Side-chain substitutions in a nanobody against a bacterial Hpt domain-containing protein

Target, a bacterial Hpt domain-containing protein or one domain of it: MDFSVPAQRLGLEIEEYIDLIELFLETSETDISGMEKAAVVSDYAALAERSHSLKGSSGNLGLNEIYEKAKQIEANARNNSLEGLDNLLLHIKQQVVAITDSVKAQA

Starting nanobody, numbered sequentially along the chain: QVQLQESGGGLVQAGGSLRLSCAASGNIGSIAAMGWYRQAPGKEREFVAGIYSRYTDYADSVKGRFTISRDNAKNTVYLQMNSLKPEDTAVYYCAARPYNSNDYYWGQGTQVTVSS

Here is the predicted structure of the unmutated complex.
Amino acid sequence: MDFSVPAQRLGLEIEEYIDLIELFLETSETDISGMEKAAVVSDYAALAERSHSLKGSSGNLGLNEIYEKAKQIEANARNNSLEGLDNLLLHIKQQVVAITDSVKAQA
Amino acid sequence: QVQLQESGGGLVQAGGSLRLSCAASGNIGSIAAMGWYRQAPGKEREFVAGIYSRYTDYADSVKGRFTISRDNAKNTVYLQMNSLKPEDTAVYYCAARPYNSNDYYWGQGTQVTVSS
């Protein structure tokens, strides 16, 4: 993933943006684990809460693919629906891995 | 659409072990979540253990004693129950949720009885 475009759009040096990405990777682990826990027992309220958090943090960093998927999970959870959850969550996890690998390549 | 069959229940003395198995059939796609619940006489059904992808979760009362595992090739979930106590006596139910579904499917239950 090329971090220069989203860093520039936020008015950040790339090193500053990567620092924020590293914080995001930590918080996304918590949100993803919370969504997985909610998925075990169909806890719609917890799912909405964790996906809302991930939507906000990803949106603040211009991580649009994660943002849109978290937004969809949240919307469905607020309607007592798991529609698309398992696919959307899988794709979010893949995107987080890709971001992690890109951070390592920058080091 | 999904049928669940539990096995491995029975009578065991306190401190003993049992391994429950639950096989899913009637496969209409991937199973996203599987788990175990239990119901003692006069009590509400309670969560025991669950597995989603590689994530596992346990009720506090069984942590460190029970282990859930899954064989994806056989669509089977297991509950290894060690250090059993009389309070673990219950009917144990397998539950499964298909991929992208709200629907949970339940097994018929298997009796676990732990004598002192």
């Amino acid at each position: 993933m090329d971090f220069s475009v989203p860093a520039q759009r936020l008015g950040l040096e790339i090193e500053e943006y990567i620092d924020l990405i590293e914080l995001f990777l930590e918080t996304s682990e918590t949100d993803i684990s919370g969504m997985e826990k909610a998925a075990v027992v169909s806890d719609y309220a917890a799912l909405a809460e964790r996906s809302h958090s991930l939507k906000g943090s990803s949106g603040n960093l211009g991580l649009n693919e994660i943002y849109e998927k978290a937004k969809q999970i949240e919307a469905n959870a607020r309607n007592n629906s798991l529609e698309g959850l398992d696919n959307l969550l899988l794709h979010i996890k893949q995107q987080v891995v890709a971001i992690t690998d890109s951070v390592k390549a920058q080091a | 659409q999904v049928q669940l069959q539990e096995s491995g229940g029975g009578l065991v003395q306190a401190g003993g072990s049992l391994r429950l198995s639950c096989a899913a059939s009637g496969n209409i796609g991937s199973i996203a979540a599987m788990g175990w619940y239990r119901q003692a006489p006069g009590k509400e059904r309670e969560f025991v253990a669950g597995i989603y992808s590689r994530y596992t979760d346990y009720a506090d009362s069984v942590k460190g004693r029970f282990t859930i595992s899954r064989d994806n090739a056989k669509n089977t979930v297991y509950l290894q129950m060690n250090s059993l106590k009389p309070e673990d006596t219950a009917v144990y139910y397998c539950a499964a949720r298909p991929y992208n579904s709200n629907d949970y499917y339940w097994g018929q239950g298997t009796q676990v009885t732990v004598s002192s």

All structures and binding effects here were predicted by computer and should not be taken as laboratory findings.

In round 1, the p.Arg97Gly + p.Ser101Asn mutant was predicted to bind far less avidly than the starting design, the first reference. In the binder's CDR3, Arg97 had formed a salt bridge with target Asp86, hydrogen-bonded to the backbone of Ala39 and rested against Leu82, whereas binder Ser101 only grazed that leucine. The mutant could not be placed reliably on the target. Glycine has no side chain to do arginine's work, making it the likelier cause.

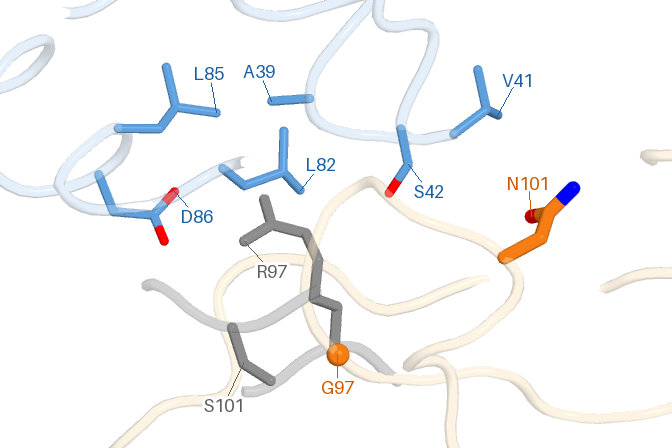
p.Arg97Gly + p.Ser101Asn overlaid on the earlier pose near target Ala39, Leu82 and Asp86, with old side chains gray, new ones orange and target residues blue. Each close-up shows one of several predicted models, with close polar atoms joined by dashes; the text counts only contacts that most of the models share.

In round 2, the predicted outcome of p.Tyr55Val + p.Asp57Glu + p.Asn102Asp for target engagement was an improvement, and this became the reference. In CDR2, Val55 kept tyrosine's contacts with target Glu36 and Lys37 but gave up Val40, which the longer Glu57 now reached. In CDR3, Asp102 still hydrogen-bonded to target Tyr44 and lay against Leu82, although, lacking asparagine's amide donor, it no longer bonded to the Asn80 and Leu82 backbone. Binder Asn100 gained a bond to the target's Asn87 backbone, while binder Tyr104 lost one to that of Val40. No single substitution could be credited.

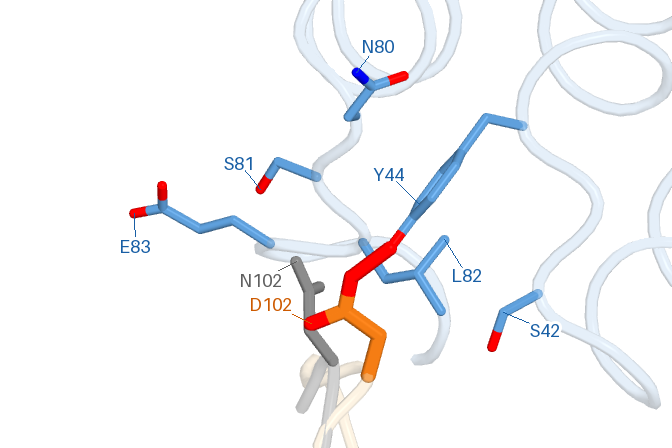
p.Asn102Asp beside target Tyr44, Asn80 and Leu82.

In round 3, p.Ser53Gly + p.Arg97Ser rendered the modelled binder far less sticky, and the reference stood. No dependable pose emerged. Ser53 in CDR2 had merely brushed target Glu36 and Lys93, so the loss more probably came from position 97, where serine is uncharged and too short to span target Ala39 and Asp86.

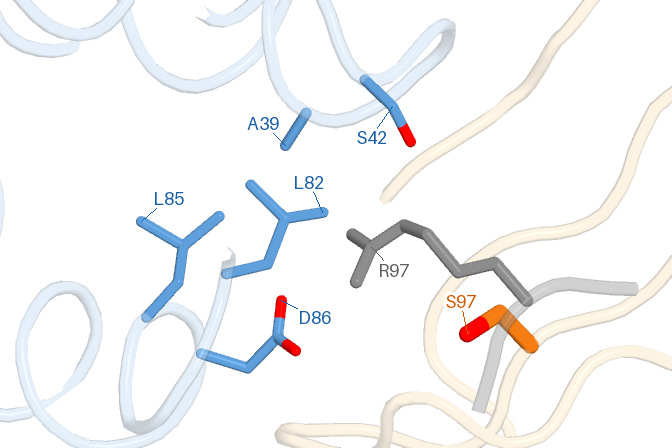
p.Arg97Ser overlaid on the earlier pose near target Ala39, Leu82 and Asp86.

In round 4, the p.Tyr52Phe + p.Ser101Arg mutant was expected to bind less avidly and was dropped. Tyr52 in CDR2 had lain against target Glu36, Ala39, Val40, Asp86 and Leu89, hydrogen-bonding to Asp86. Phenylalanine lacked the hydroxyl for that bond and kept only the packing on Glu36 and Asp86. Binder Arg101 stayed peripheral, and a new backbone bond between binder Asn100 and target Gly84 evidently did not compensate.

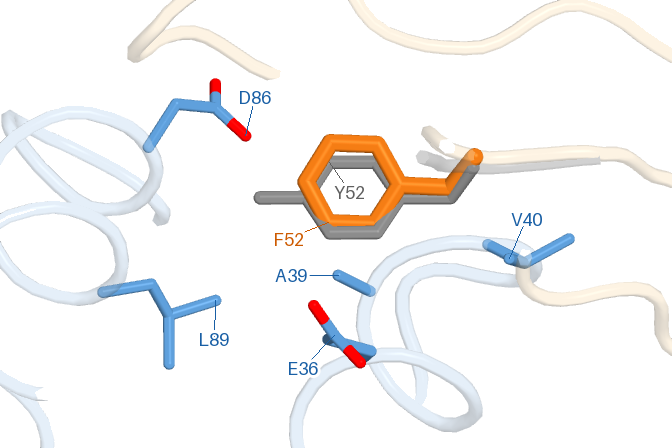
p.Tyr52Phe among target Glu36, Ala39, Val40, Asp86 and Leu89.

In round 5, the computed result of p.Asn100Asp + p.Tyr104Ala was a large loss of engagement, leaving the reference unchanged. Asn100 in CDR3 had fitted against the target's Gly84 and hydrogen-bonded to the backbone of Asp86 and Asn87. Asp100 instead bonded to target Ser81 and sat near Glu83, whose like charge probably repelled it. Ala104 lost tyrosine's bond to target Ser42. The whole pose shifted, taking binder Tyr52 off target Glu36 and Leu89 and onto Leu85.

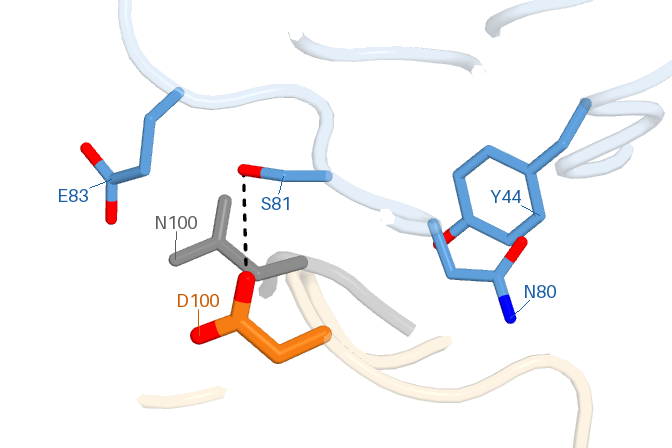
p.Asn100Asp near target Ser81 and Glu83, with the old binder overlaid on the new pose.

In round 6, p.Tyr52Asn + p.Glu57Phe made the binder much less sticky in the prediction and was discarded. With no trustworthy pose, the cause could only be inferred: asparagine could hardly cover the helical surface that the ring of Tyr52 had occupied, and Phe57 put a bulky ring where a flexible glutamate had met target Val40.

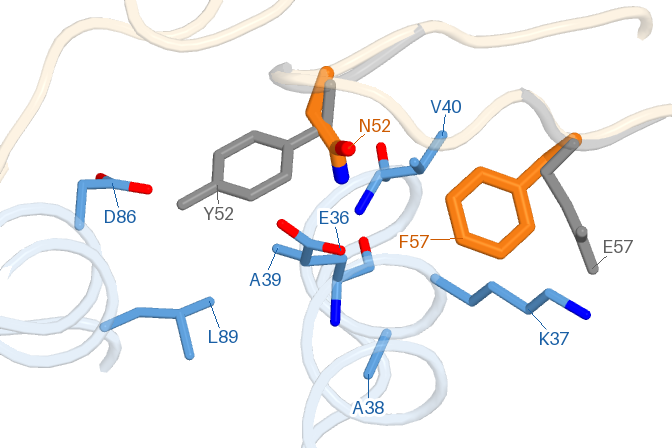
p.Tyr52Asn + p.Glu57Phe overlaid on the earlier pose near target Glu36, Val40, Asp86 and Leu89.

In round 7, the p.Tyr52Phe + p.Pro98His mutant was predicted to bind far less avidly than the reference, which was retained. Its placement was uncertain. Phe52 had still allowed a pose in round 4, so histidine in CDR3, replacing a proline that only skimmed target Asp86, may have compounded the loss of the hydroxyl.

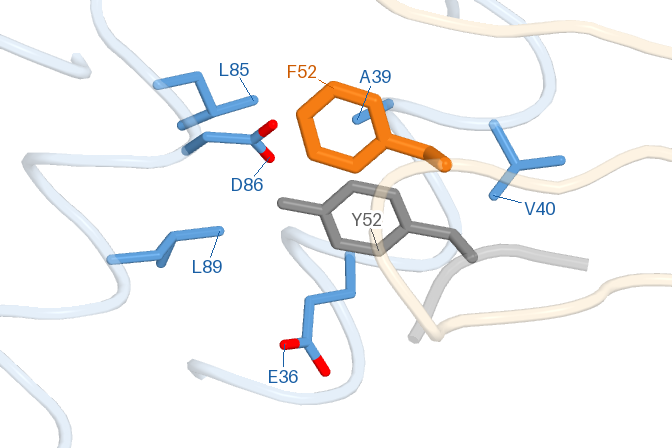
p.Tyr52Phe near target Glu36, Ala39, Asp86 and Leu89.

In round 8, the expected effect of p.Tyr52Phe + p.Glu57Leu + p.Tyr104Arg on engagement was a loss, and none was kept. Binder Leu57 contacted target Lys37 rather than Val40, and Arg104 held the bond to target Ser42 while adding one to the Val40 backbone. Phe52 preserved most of the ring's packing but again could not bond to target Asp86, a recurring deficit that suggested the hydroxyl mattered.

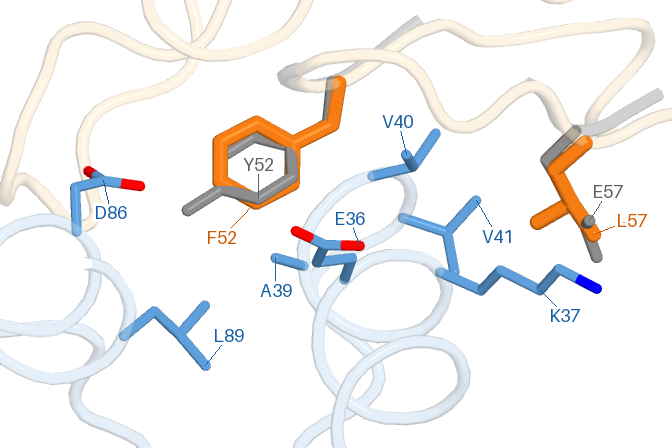
p.Tyr52Phe + p.Glu57Leu near target Glu36, Lys37, Val40 and Asp86.

In round 9, p.Tyr99His + p.Asn100Phe + p.Asp102Val left the modelled binder far less sticky and was set aside. No convincing pose was found. Binder Tyr99 had rested on target Asp86, while the side chains at 100 and 102 had hydrogen-bonded to the target's loop region and Tyr44. Phenylalanine and valine cannot make such bonds, which plausibly loosened CDR3.

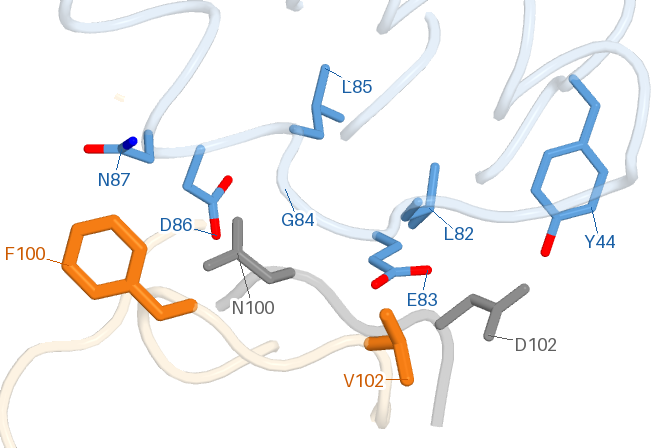
p.Asn100Phe + p.Asp102Val near target Tyr44, Leu82, Gly84, Asp86 and Asn87.

In round 10, the p.Tyr99Leu + p.Tyr104Met mutant was expected to bind more avidly and became the reference. Leu99 leaned on target Asp86 as tyrosine had, so a ring seemed unnecessary there. Met104 gave up the hydrogen bond to target Ser42 and made no lasting contact. That bond was apparently dispensable, but the contacts did not explain the gain.

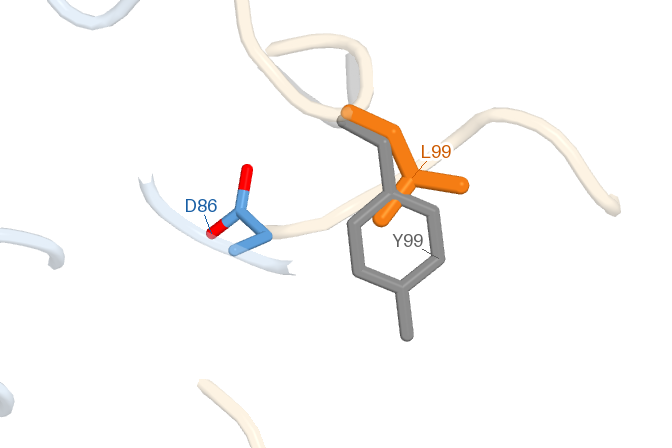
p.Tyr99Leu beside target Asp86.

In round 11, the predicted outcome of p.Arg54Thr + p.Pro98Val was improved engagement, and both were carried forward. Position 54 in CDR2 had no steady target contact before or after, and Val98, like proline, scarcely reached target Asp86. Binder Asn100 gained a backbone-to-backbone bond with target Gly84, while binder Tyr52 lost contact with Val40. Removing proline's constraint may have let CDR3 settle, although the same bond had appeared in round 4 without an overall gain.

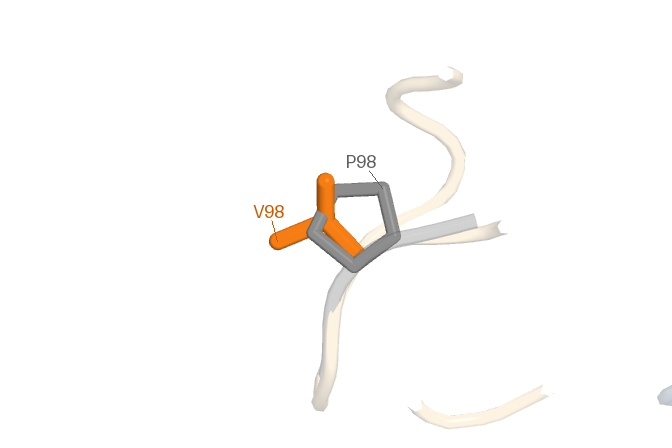
p.Pro98Val, with no target residue close enough to be drawn.

In round 12, p.Asn100Tyr + p.Ser101Trp rendered the binder far less sticky by prediction, so the reference remained. The mutant had no reliable pose. Asn100 had nestled against target Gly84, Asp86 and Asn87, and Ser101 had lightly touched Leu82 and Asp86. The large aromatic replacements probably disrupted this close fit to the target's backbone.

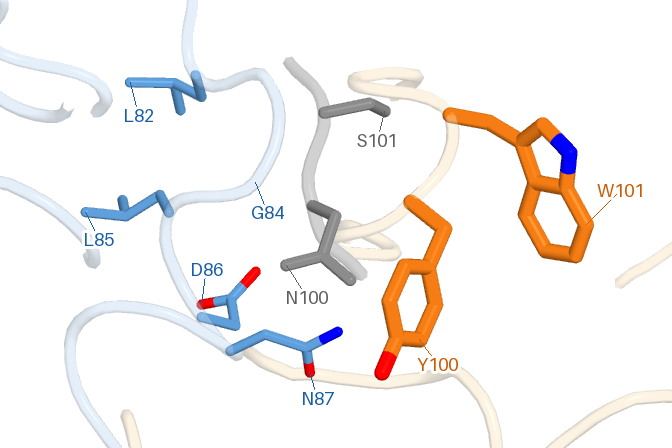
p.Asn100Tyr + p.Ser101Trp overlaid on the earlier pose near target Leu82, Gly84, Asp86 and Asn87.

In round 13, the p.Gly50Ala + p.Arg97Lys mutant was predicted to bind much less avidly and was not adopted. Its pose was unresolved. Lysine kept the positive charge but lacked the branched guanidinium group, which may be needed to engage target Asp86 and the Ala39 backbone together. Alternatively, the methyl added at CDR2 position 50 could have crowded nearby target Val40.

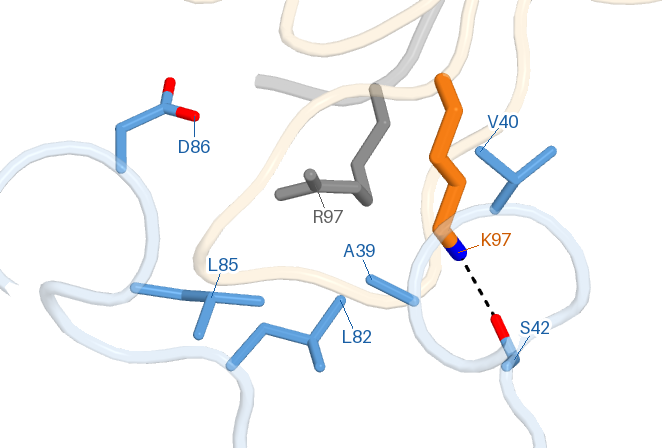
p.Arg97Lys near target Ala39, Leu82 and Asp86.

In round 14, the computed outcome of p.Tyr52Trp + p.Glu57Asn + p.Arg97Asn was a steep loss of engagement, and the reference held. No credible pose remained. Both binder side chains that had bonded to target Asp86, Tyr52 and Arg97, were replaced at once, a likely cause. Asn57 also shortened a side chain that had been lying against target Lys37 and Val40.

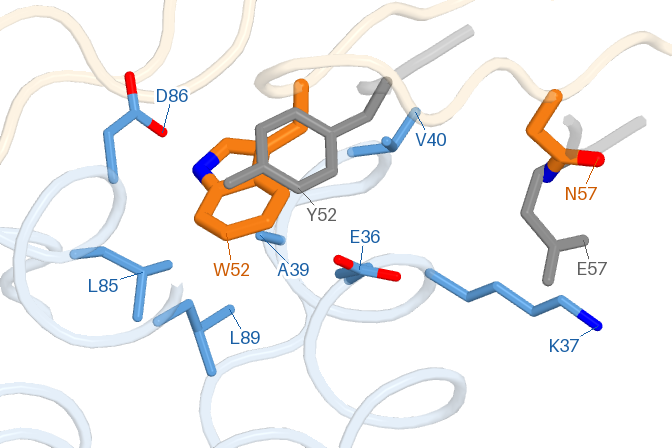
p.Tyr52Trp + p.Glu57Asn near target Glu36, Lys37, Val40 and Asp86.

In round 15, p.Arg97Phe + p.Asp102Glu made the modelled binder far less sticky and was rejected. It could not be positioned with confidence. Phenylalanine offered bulk but neither charge nor hydrogen bonds for target Asp86 and Ala39. Glu102 kept its charge, though its extra length might have misaligned the bond to target Tyr44.

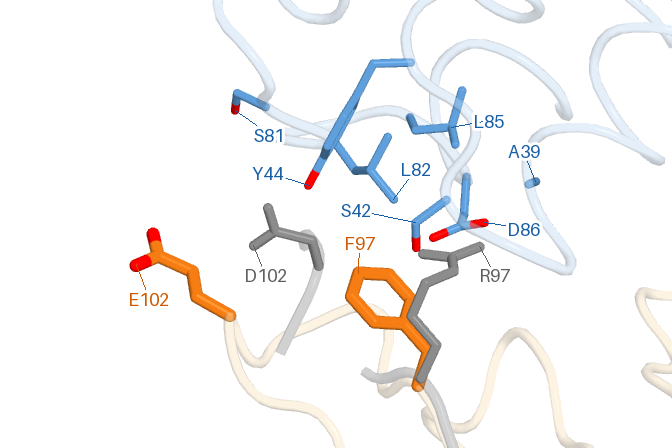
p.Arg97Phe + p.Asp102Glu overlaid on the earlier pose near target Ala39, Tyr44, Leu82 and Asp86.

In round 16, the p.Ala33Leu + p.Tyr52Ser + p.Ser101Glu mutant was expected to bind far less avidly and was not kept. Ser52 lost tyrosine's packing and its bond to target Asp86, only grazing Val40, and binder Asp102 came away from target Tyr44 and Leu82. Glu101 stayed marginal. New contacts formed, with Leu33 in CDR1 and Val55 on target Val40, Thr54 on target Glu36 and Glu57 on target Val41, but they apparently could not replace the lost anchors.

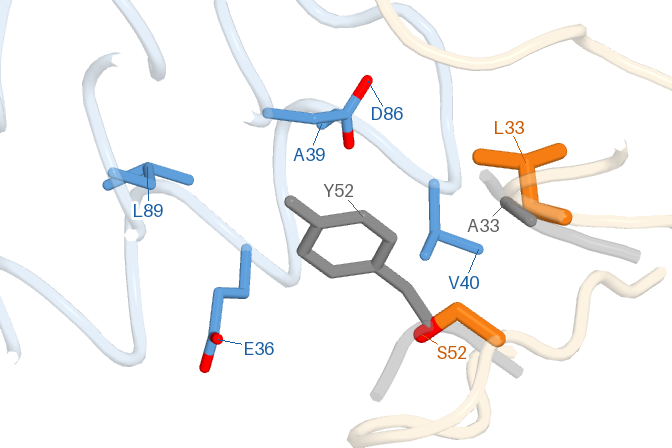
p.Tyr52Ser + p.Ala33Leu near target Glu36, Ala39, Val40 and Asp86.

In round 17, the predicted effect of p.Glu57Trp + p.Asp102Trp on engagement was a large loss, and the reference stayed. There was no dependable pose. Tryptophan was probably too bulky for one or both sites, where smaller acidic side chains had met target Lys37 and Val40, and Tyr44 and Leu82, respectively.

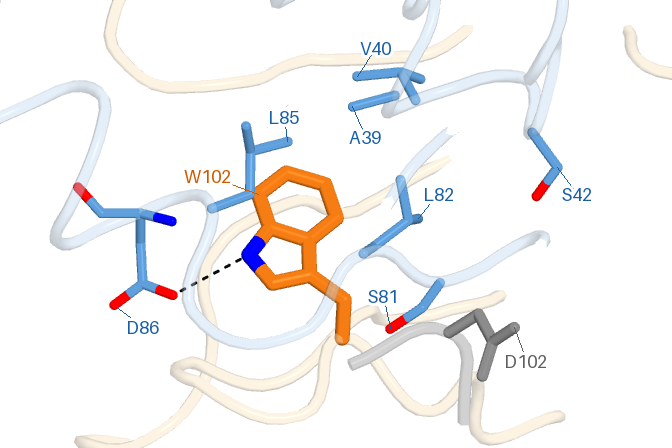
p.Asp102Trp near target Ser42, Ser81 and Leu82.

The best design was the reference from round 11, carrying p.Arg54Thr + p.Tyr55Val + p.Asp57Glu + p.Pro98Val + p.Tyr99Leu + p.Asn102Asp + p.Tyr104Met. It had a confidently modelled interface and was predicted to bind far better than the start.

Final nanobody: QVQLQESGGGLVQAGGSLRLSCAASGNIGSIAAMGWYRQAPGKEREFVAGIYSTVTEYADSVKGRFTISRDNAKNTVYLQMNSLKPEDTAVYYCAARVLNSDDMYWGQGTQVTVSS

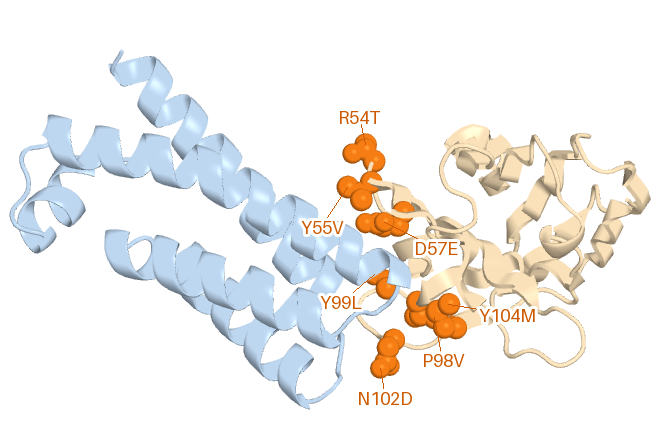
The final complex, with the target pale blue, the binder pale orange and side chains that differ from the start as orange spheres.

The predictions favored a binder built around target Asp86, with Arg97 supplying a salt bridge, Tyr52 a hydroxyl and a ring against the neighboring helices, and Asn100 a small neutral amide for the backbone from Gly84 to Asn87. They also favored a short hydrogen-bonding side chain at 102 for target Tyr44. On the target's Glu36 to Val41 stretch, the preferred design used framework Phe47, a compact Val55 and a flexible Glu57, while binder positions 54, 98, 99 and 104 accepted change. The predictions argued against replacing Tyr52, Arg97 or Asn100, even conservatively, against bringing negative charge close to target Glu83, and against large aromatics at 57 or 100 to 102. Because substitutions always came in groups, each of these preferences remained an inference.